Mutating a nanobody against a PaaI-like thioesterase

The target is the acyl-coenzyme A thioesterase PaaI-like protein from Marinicella.

Target sequence: MTQSKAAAGQRLYHYWQKLHNKPLGPWLFNKILALHVPYSGSIKAQVKLLEPGRCEVLLPYRRANTNHLNSVHALATANLGEMAGGLAMLTGLGDTVRGIVTRIDTEYLKKARGNLIAKADVAIPTVTEDKTEYRVRTHIFDADGDEVTRVTVTWLLSPTQ

Starting nanobody, numbered sequentially along the chain: EVQLVESGGGLVQAGGSLRLFCAASGFTISRYIIAWLRQAPGKRREWVALIAPDGDTNYADSVKDRFTISRDNAKNTVSLQMNSLKPEDTAIYFCARFGAKEGILWGQGTQVTVSS

Computed backbone of the complex, before any changes:
């Protein structure tokens, strides 16, 4: 998410609440998400849990997401982490805060093979000043339960008024 | 004015076919997720078929392999081809647009009745 308003996060959370437990609802939710953020939609990640401050996203193994060694591409894992962390934070901020990503730091801890799951658990900041810097960390695990990638996204947050 | 208008409903014998159309006014239909849903008397509205902007589709298990959703960008329409119709397919069929910030846009519905 390059530029995100809290109202967009609340709208996505509203769709999640209505859809996630219904037939075809998860498919529809993930297509709505891809409509709003087409680049992130290209990796075909699937949101599995979304709550204010918490998000879990499955990245199914796909050849299109791999590097030349059949590991998940470093940029796909970075995007996965940015997506999971962003959703966790933005759904918790309400409609009174807007934000933009200014930095993505990615640590590669193990070769990323097979299906991956990103987990974000974010303390929701109180934002009263323009251009408040806030860092969000997301942990990405393989099917063995090992952390393969850690993504830290720096947000610049401002009140919407 | 922004709207969806369904057409093509009617009475058809079991085993027959019918094609429904959903025409969009005031917006470009290919930019959104478009769905067909149906509601039989006394039942909850249920999903039938969906098509996303990227062309990907999904279907309820009960209609898979019998129904096909497709989009005609030039005519700004989505259609639902319904083959091998059964009496349990009898319902009001609605089209709907998902993914706009204004919320869900619903059509008025078109009746499909399948006689045995």
């Amino acid at each position: 998410m390059t530029q995100s308003k809290a109202a967009a996060g609340q709208r996505l959370y509203h769709y999640w609440q209505k859809l996630h437990n219904k037939p075809l609802g998860p498919w529809l939710f993930n297509k709505i998400l891809a409509l709003h953020v087409p680049y992130s939609g290209s990796i075909k990640a699937q949101v599995k849990l979304l709550e204010p401050g918490r998000c879990e996203v499955l990245l199914p193994y796909r050849r299109a997401n791999t590097n030349h060694l059949n590991s998940v591409h470093a940029l796909a894992t970075a995007n996965l982490g940015e997506m999971a962390g962003g959703l966790a934070m933005l759904t918790g901020l309400g409609d009174t805060v807007r934000g933009i990503v200014t930095r993505i730091d990615t640590e590669y801890l193990k070769k990323a093979r097979g299906n991956l799951i990103a987990k974000a658990d974010v303390a929701i900041p109180t934002v009263t000043e323009d251009k408040t810097e806030y860092r969000v960390r997301t942990h990405i695990f393989d099917a063995d339960g090992d952390e393969v990638t850690r993504v830290t996204v720096t947000w610049l947050l401002s009140p919407t008024q | 004015e922004v709207q969806l208008v369904e057409s093509g409903g009617g009475l058809v014998q079991a085993g027959g076919s019918l094609r429904l159309f959903c025409a969009a006014s005031g917006f470009t239909i290919s930019r959104y997720i478009i769905a067909w849903l149906r509601q039989a008397p006394g039942k909850r509205r249920e999903w039938v078929a969906l098509i996303a902007p990227d062309g990907d589709t999904n279907y309820a298990d009960s209609v898979k392999d019998r129904f096909t959703i497709s989009r005609d960008n030039a005519k700004n329409t989505v259609s639902l081809q319904m083959n091998s119709l059964k009496p349990e397919d009898t319902a009001i069929y609605f089209c709907a647009r998902f993914g706009a910030k204004e919320g869900i846009l619903w059509g008025q519905g078109t009746q499909v009745t399948v006689s045995s």

Every structure and every effect on binding described here is a computed prediction, not a measurement.

With D54I in the nanobody's CDR2, is binding to the target tightened or loosened?

Prediction: Greatly loosened, by the look of the model. In the starting design, the binder's Asp54 forms salt bridges with target Lys31 and Lys44. Isoleucine has no charge to offer these lysines, which probably explains why the candidate has no reliable bound position. The starting design remains the parent sequence, on which the next candidate is built.

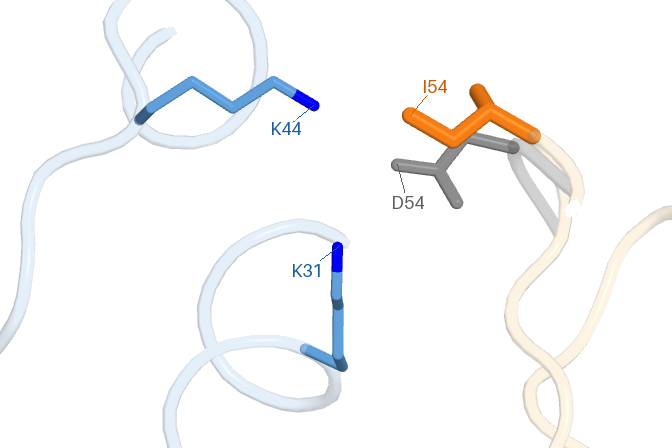
D54I beside target Lys31 and Lys44, with the old side chain in gray, the new one in orange and the target's residues in blue. Here and below, any dashes link polar atoms that lie close in one sampled model; the description keeps to bonds found in a majority of the models.

Is there any binding penalty from I33T in CDR1?

Prediction: Yes, a heavy penalty is expected. The binder's Ile33 rests against target Leu28, Lys31 and Ile32, a helical surface made largely of hydrocarbon if the lysine's long stem is included. Threonine keeps the branched shape but is smaller and polar, so it probably covers this surface poorly. No convincing complex emerges, and Ile33 stays.

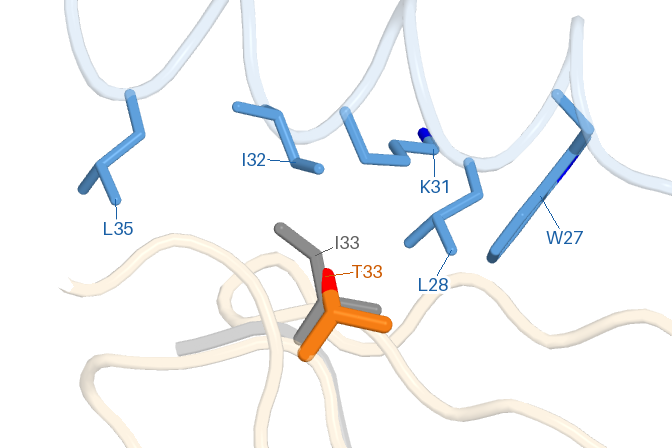
I33T with target Trp27, Leu28, Lys31, Ile32 and Leu35.

Suppose someone swaps in I33L. Is that an upgrade for binding?

Prediction: No, it is modelled as a severe downgrade. Leucine matches isoleucine in size and is similarly hydrophobic, yet the fit against target Leu28, Lys31 and Ile32 gives way to an uncertain placement of the binder. The two side chains branch at different carbons, which suggests that shape matters here as well as greasiness. The parent sequence is unchanged.

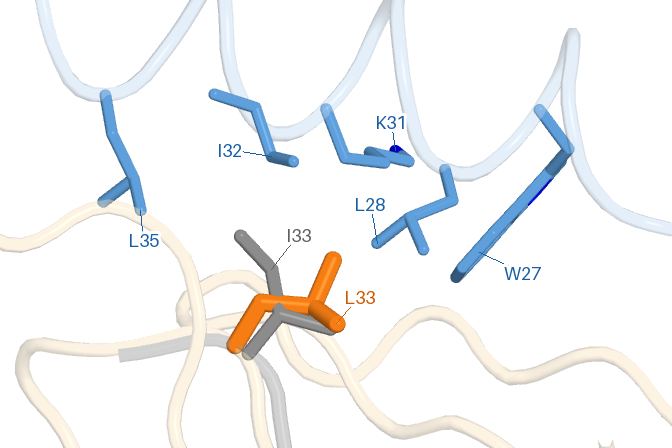
I33L among target Trp27, Leu28, Lys31, Ile32 and Leu35.

Does K101S in CDR3 push the binder's affinity up or down?

Prediction: Neither direction, it seems from the model. The binder's Lys101 lies against target Arg11, whereas the shorter serine only grazes it. Lysine and arginine are both positively charged, so their contact may be worth little to begin with. With nothing gained, the parent sequence keeps Lys101.

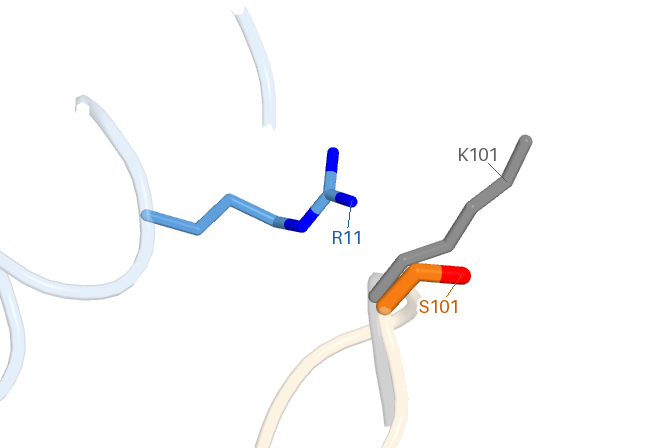
K101S next to target Arg11.

Can I order D54N without worrying about losing binding?

Prediction: No, binding is expected to drop sharply. Asparagine is nearly the size of aspartate and can form hydrogen bonds, but it cannot reproduce the salt bridges to target Lys31 and Lys44. The candidate cannot be placed on the target with any certainty. Together with the isoleucine result, this points to the negative charge as the important feature, and Asp54 stays.

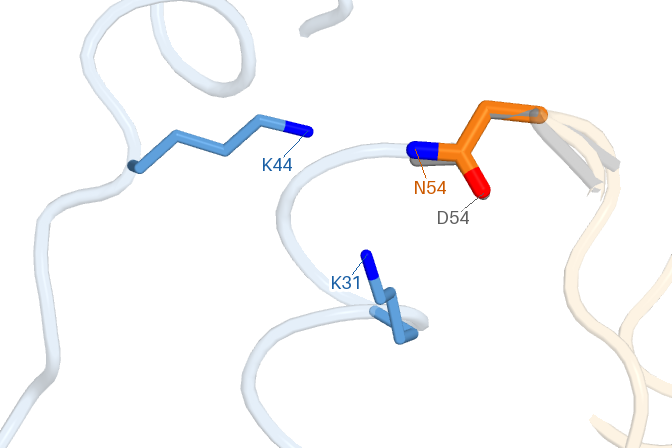
D54N laid onto the parent's pose, with target Lys31 and Lys44.

With R31M in the binder's CDR1, is binding tightened or loosened?

Prediction: Seemingly neither, as modelled. The binder's Arg31 only brushes target Leu35, and methionine does the same. Elsewhere, binder Lys101 stops resting against target Arg11. Trading a charged side chain for a hydrophobic one to so little effect suggests that this position is peripheral. The mutation is not carried forward.

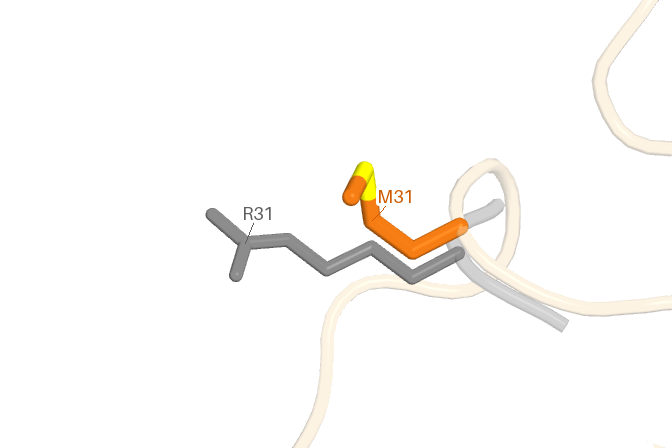
R31M on the binder, with no target residue near enough to be drawn.

Is there any binding penalty from G99M in CDR3?

Prediction: Yes, a penalty is computed. The binder's Gly99 makes only glancing contact with target Tyr15, Ile32, Leu35 and His36. Methionine leans on His36 and makes a backbone hydrogen bond to Tyr15, while binder Ile33 and Pro53 gain contact with target Leu35. Binder Trp47, however, loses its hydrogen bond to the backbone of target Pro23. These mixed changes do not clearly explain the decline, and Gly99 stays.

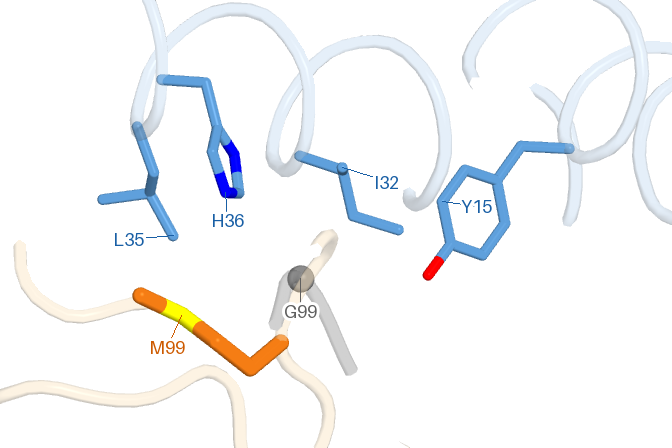
G99M with target Tyr15, Ile32, Leu35 and His36.

Suppose someone swaps in F98Y in CDR3. Is that an upgrade for binding?

Prediction: Yes, a predicted upgrade. The binder's Phe98 sits against target Leu28, and tyrosine keeps that contact while also reaching Ile32. The binder's framework residue Trp47 gains contact with target Leu19, Lys22 and Gly25 but gives up its hydrogen bond to the Pro23 backbone. Binder Lys101 also loses its packing against target Arg11.

No hydrogen bond appears for the added hydroxyl, so the benefit may come from a slightly longer aromatic side chain and a better seating of Trp47. F98Y joins the parent sequence.

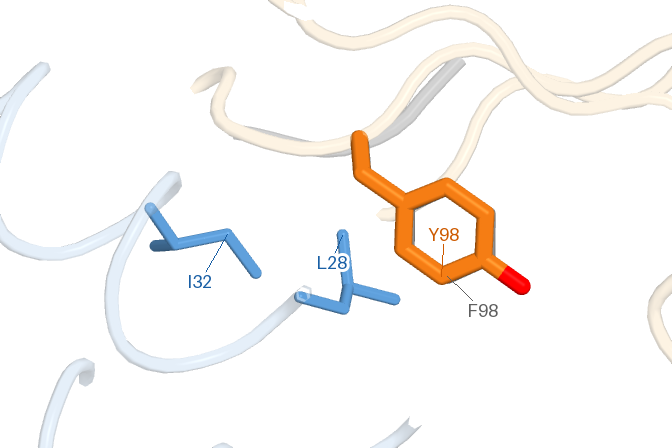
F98Y beside target Leu28 and Ile32.

Does Y98D push the binder's affinity up or down?

Prediction: Far down, in the model. The ring of binder Tyr98 covers target Leu28 and Ile32, and with aspartate there is no dependable bound arrangement. A short, charged side chain is a poor partner for these hydrophobic residues. Since phenylalanine and tyrosine both support a complex, the ring is probably what counts. Tyr98 is retained.

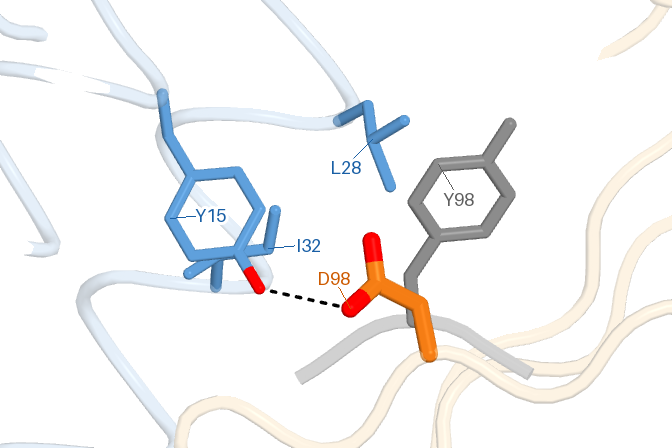
Y98D with target Tyr15, Leu28 and Ile32.

With Tyr98 now in the binder, can I order D54N without worrying about losing binding?

Prediction: No, predicted binding again falls steeply. Binder Asp54 still pairs with target Lys31 and Lys44 in the parent sequence, and the neutral amide again leaves the binder's placement in doubt. The gain in CDR3 apparently cannot make up for the missing charge, so the candidate is dropped.

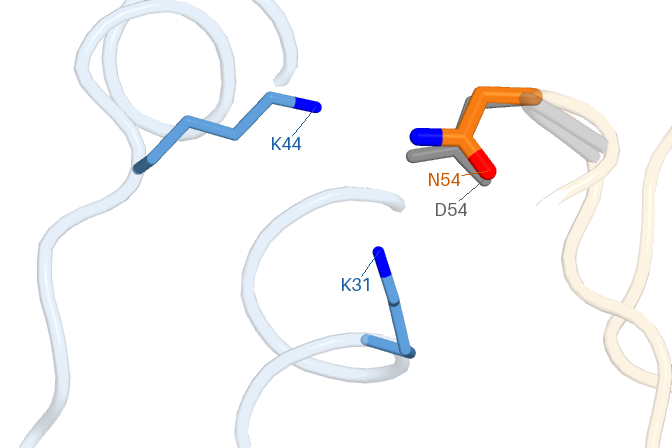
D54N laid onto the pose of the Tyr98 parent, with target Lys31 and Lys44.

With A52Y in CDR2, is binding tightened or loosened?

Prediction: Much loosened, by the look of the model. The methyl group of binder Ala52 tucks against target Trp27 and Lys31, and the tyrosine candidate yields no trustworthy complex. A large ring probably does not fit here, and it might also disturb the salt bridges to target Lys31. The parent sequence keeps Ala52.

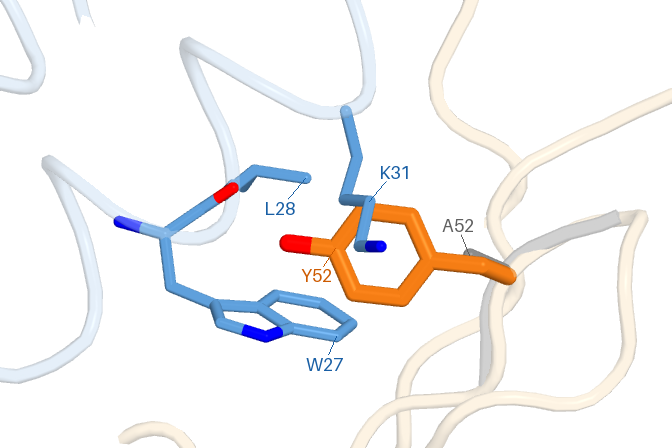
A52Y laid onto the parent's pose, with target Trp27, Leu28 and Lys31.

Is there any binding penalty from P53D in CDR2?

Prediction: None; it is computed to be a bonus. Proline and aspartate at binder position 53 both lie against target Leu35. Elsewhere, binder Asp56 loses a hydrogen bond to target Trp27, and binder Lys101 loses a backbone hydrogen bond to target Arg11, so the contacts do not explain the gain. Extra negative charge may suit a loop facing target Lys31 and Lys44, although no new salt bridge appears. P53D joins F98Y in the parent sequence.

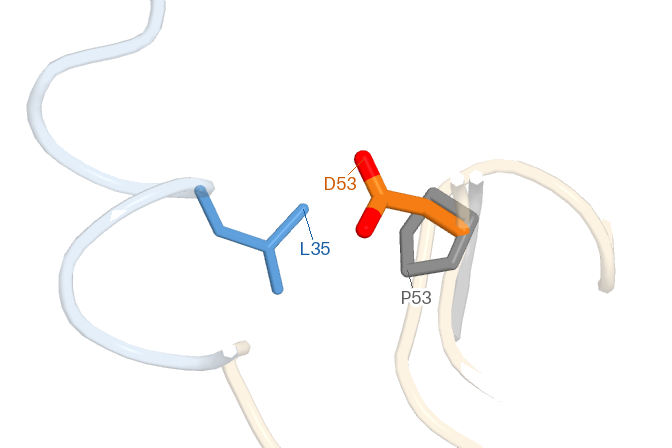
P53D next to target Leu35.

Suppose someone swaps in L50V in CDR2. Is that an upgrade for binding?

Prediction: No, the model makes it more of a wash. Binder Leu50 touches target Leu24, Trp27 and Leu28, while the shorter valine reaches only Trp27. Binder Trp47 also loses contact with target Pro23 and Gly25. In the binder's CDR3, however, Tyr98 meets target Tyr15, Gly99 makes a backbone hydrogen bond to the same residue, and Ala100 meets target Leu35. The gains and losses may cancel, and Leu50 stays.

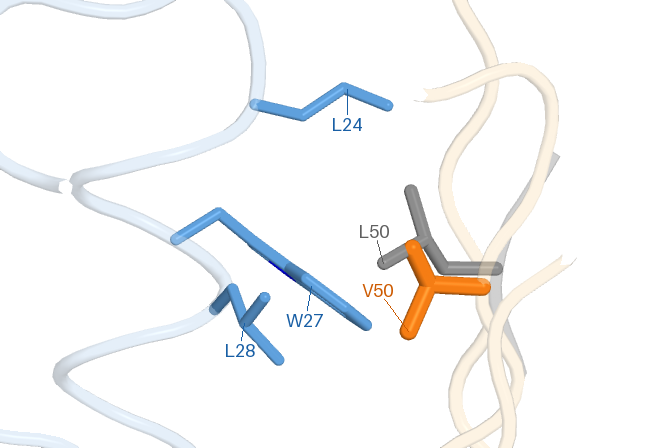
L50V with target Leu24, Trp27 and Leu28.

Does N58D in CDR2 push the binder's affinity up or down?

Prediction: Down, and the computed fall is large. Binder Asn58 sits against target Leu24 and Trp27, and so does aspartate, so the contacts alone give no reason. One plausible cost is stripping water from a charged group beside nonpolar residues. An acid that helps in one part of CDR2 need not help in another, and Asn58 is retained.

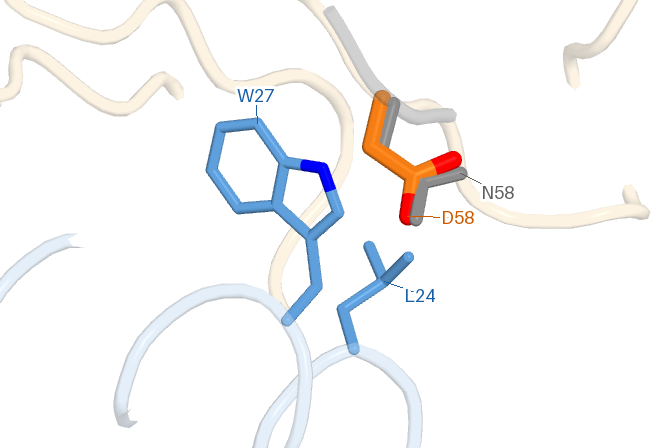
N58D beside target Leu24 and Trp27.

Can I order A52P without worrying about losing binding?

Prediction: No, a large drop is expected. Binder Ala52 touches target Lys31 in the current parent sequence, but with proline the binder shifts on the target and this position meets target Tyr15 instead. Binder Asp56 loses contact with target Trp27, as does binder Asn58 with target Leu24. Proline restricts the backbone and may reshape the loop. Given the tyrosine result too, the site seems to need a small residue without a ring, and Ala52 stays.

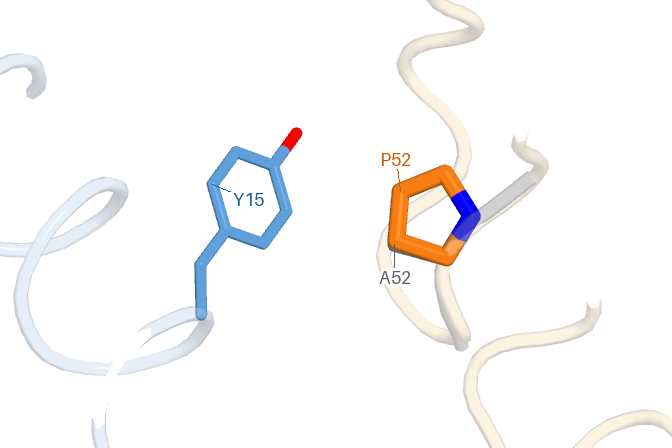
A52P with target Tyr15, the parent binder laid onto the candidate's pose.

With I33T on top of F98Y+P53D, is binding tightened or loosened?

Prediction: Greatly loosened in the model, as before. Binder Ile33 now spans target Leu28, Lys31, Ile32 and Leu35, whereas threonine holds only Leu28. Binder Asn58 also loses contact with target Leu24, and a new backbone hydrogen bond between binder Gly99 and target Tyr15 does not rescue the candidate. Poorer coverage of the helix is the likely cause, and Ile33 stays.

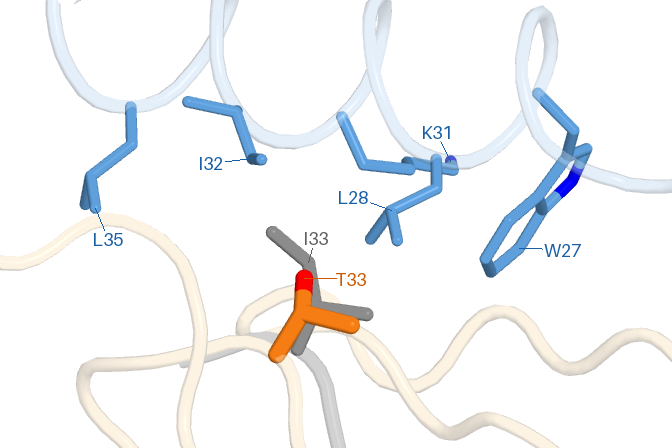
I33T in the F98Y+P53D background, with target Trp27, Leu28, Lys31, Ile32 and Leu35.

Is there any binding penalty from A100F in CDR3?

Prediction: None; a bonus is predicted. Binder Ala100 scarcely reaches target Tyr15. Phenylalanine nestles against target Ala8, Arg11, Leu12 and His36 and makes a backbone hydrogen bond to Tyr15. Binder Gly99 gains a backbone hydrogen bond to that tyrosine too, while binder Trp47 loses contact with target Pro23. The ring probably helps by covering a helical surface that alanine is too small to use. A100F enters the parent sequence.

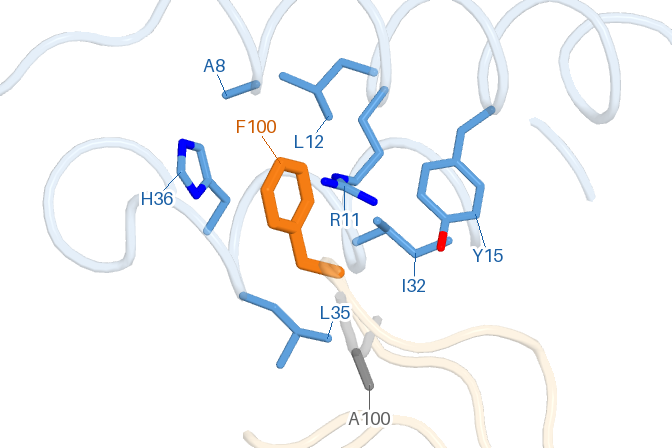
A100F among target Ala8, Arg11, Leu12, Tyr15, Ile32, Leu35 and His36.

Suppose someone swaps in N58F. Is that an upgrade for binding?

Prediction: No, it is modelled as a major downgrade. Binder Asn58 touches target Trp27 in this parent sequence, and phenylalanine touches both Trp27 and Leu24, so the contacts do not account for the loss. Since aspartate also fares badly, the position may need a side chain that is compact, polar and uncharged. The mutation is not kept.

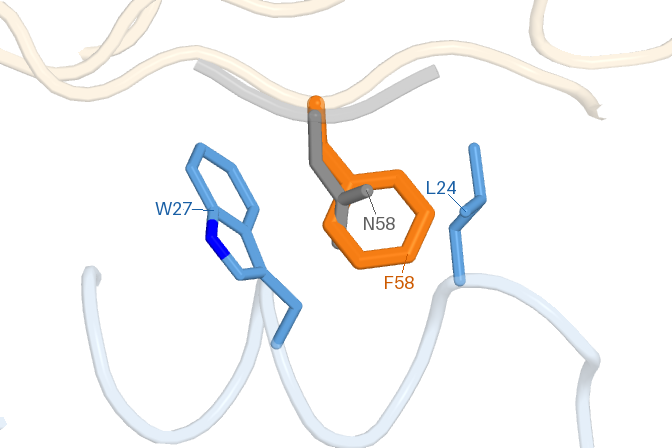
N58F beside target Leu24 and Trp27.

The best design overall carries P53D+F98Y+A100F and is predicted to bind far better than the starting nanobody.

Final sequence: EVQLVESGGGLVQAGGSLRLFCAASGFTISRYIIAWLRQAPGKRREWVALIADDGDTNYADSVKDRFTISRDNAKNTVSLQMNSLKPEDTAIYFCARYGFKEGILWGQGTQVTVSS

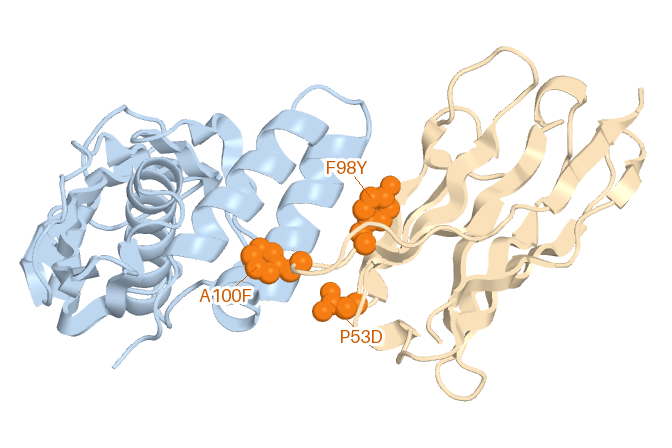
The whole final complex, with the target in pale blue, the binder in pale orange and the side chains that differ from the start as orange spheres.

What does this target want from a binder? The predictions favor close hydrophobic cover of the target helix that carries Trp27, Leu28, Ile32 and Leu35. On the binder, this comes from Ile33, Trp47, Leu50 and an aromatic residue at 98, where tyrosine does better than phenylalanine. They also favor phenylalanine at binder position 100, reaching target Ala8, Arg11, Leu12 and His36, with backbone hydrogen bonds linking CDR3 to target Tyr15 and Arg11.

Opposite the target's lysines, the predictions favor an acidic CDR2. Binder Asp54 pairs with target Lys31 and Lys44, and binder Asp56, which no candidate mutates, also pairs with Lys31. Aspartate is preferred to proline at binder position 53 for less certain reasons. The same loop does best with a small alanine at 52 and a neutral asparagine at 58.

The binder changes to avoid, by these predictions, are removing the charge at 54, threonine or even leucine at 33, tyrosine or proline at 52, aspartate or phenylalanine at 58, aspartate at 98 and methionine at 99. R31M, L50V and K101S make little difference. Added contacts alone are an unreliable guide, since both G99M and N58F gain some while losing predicted affinity.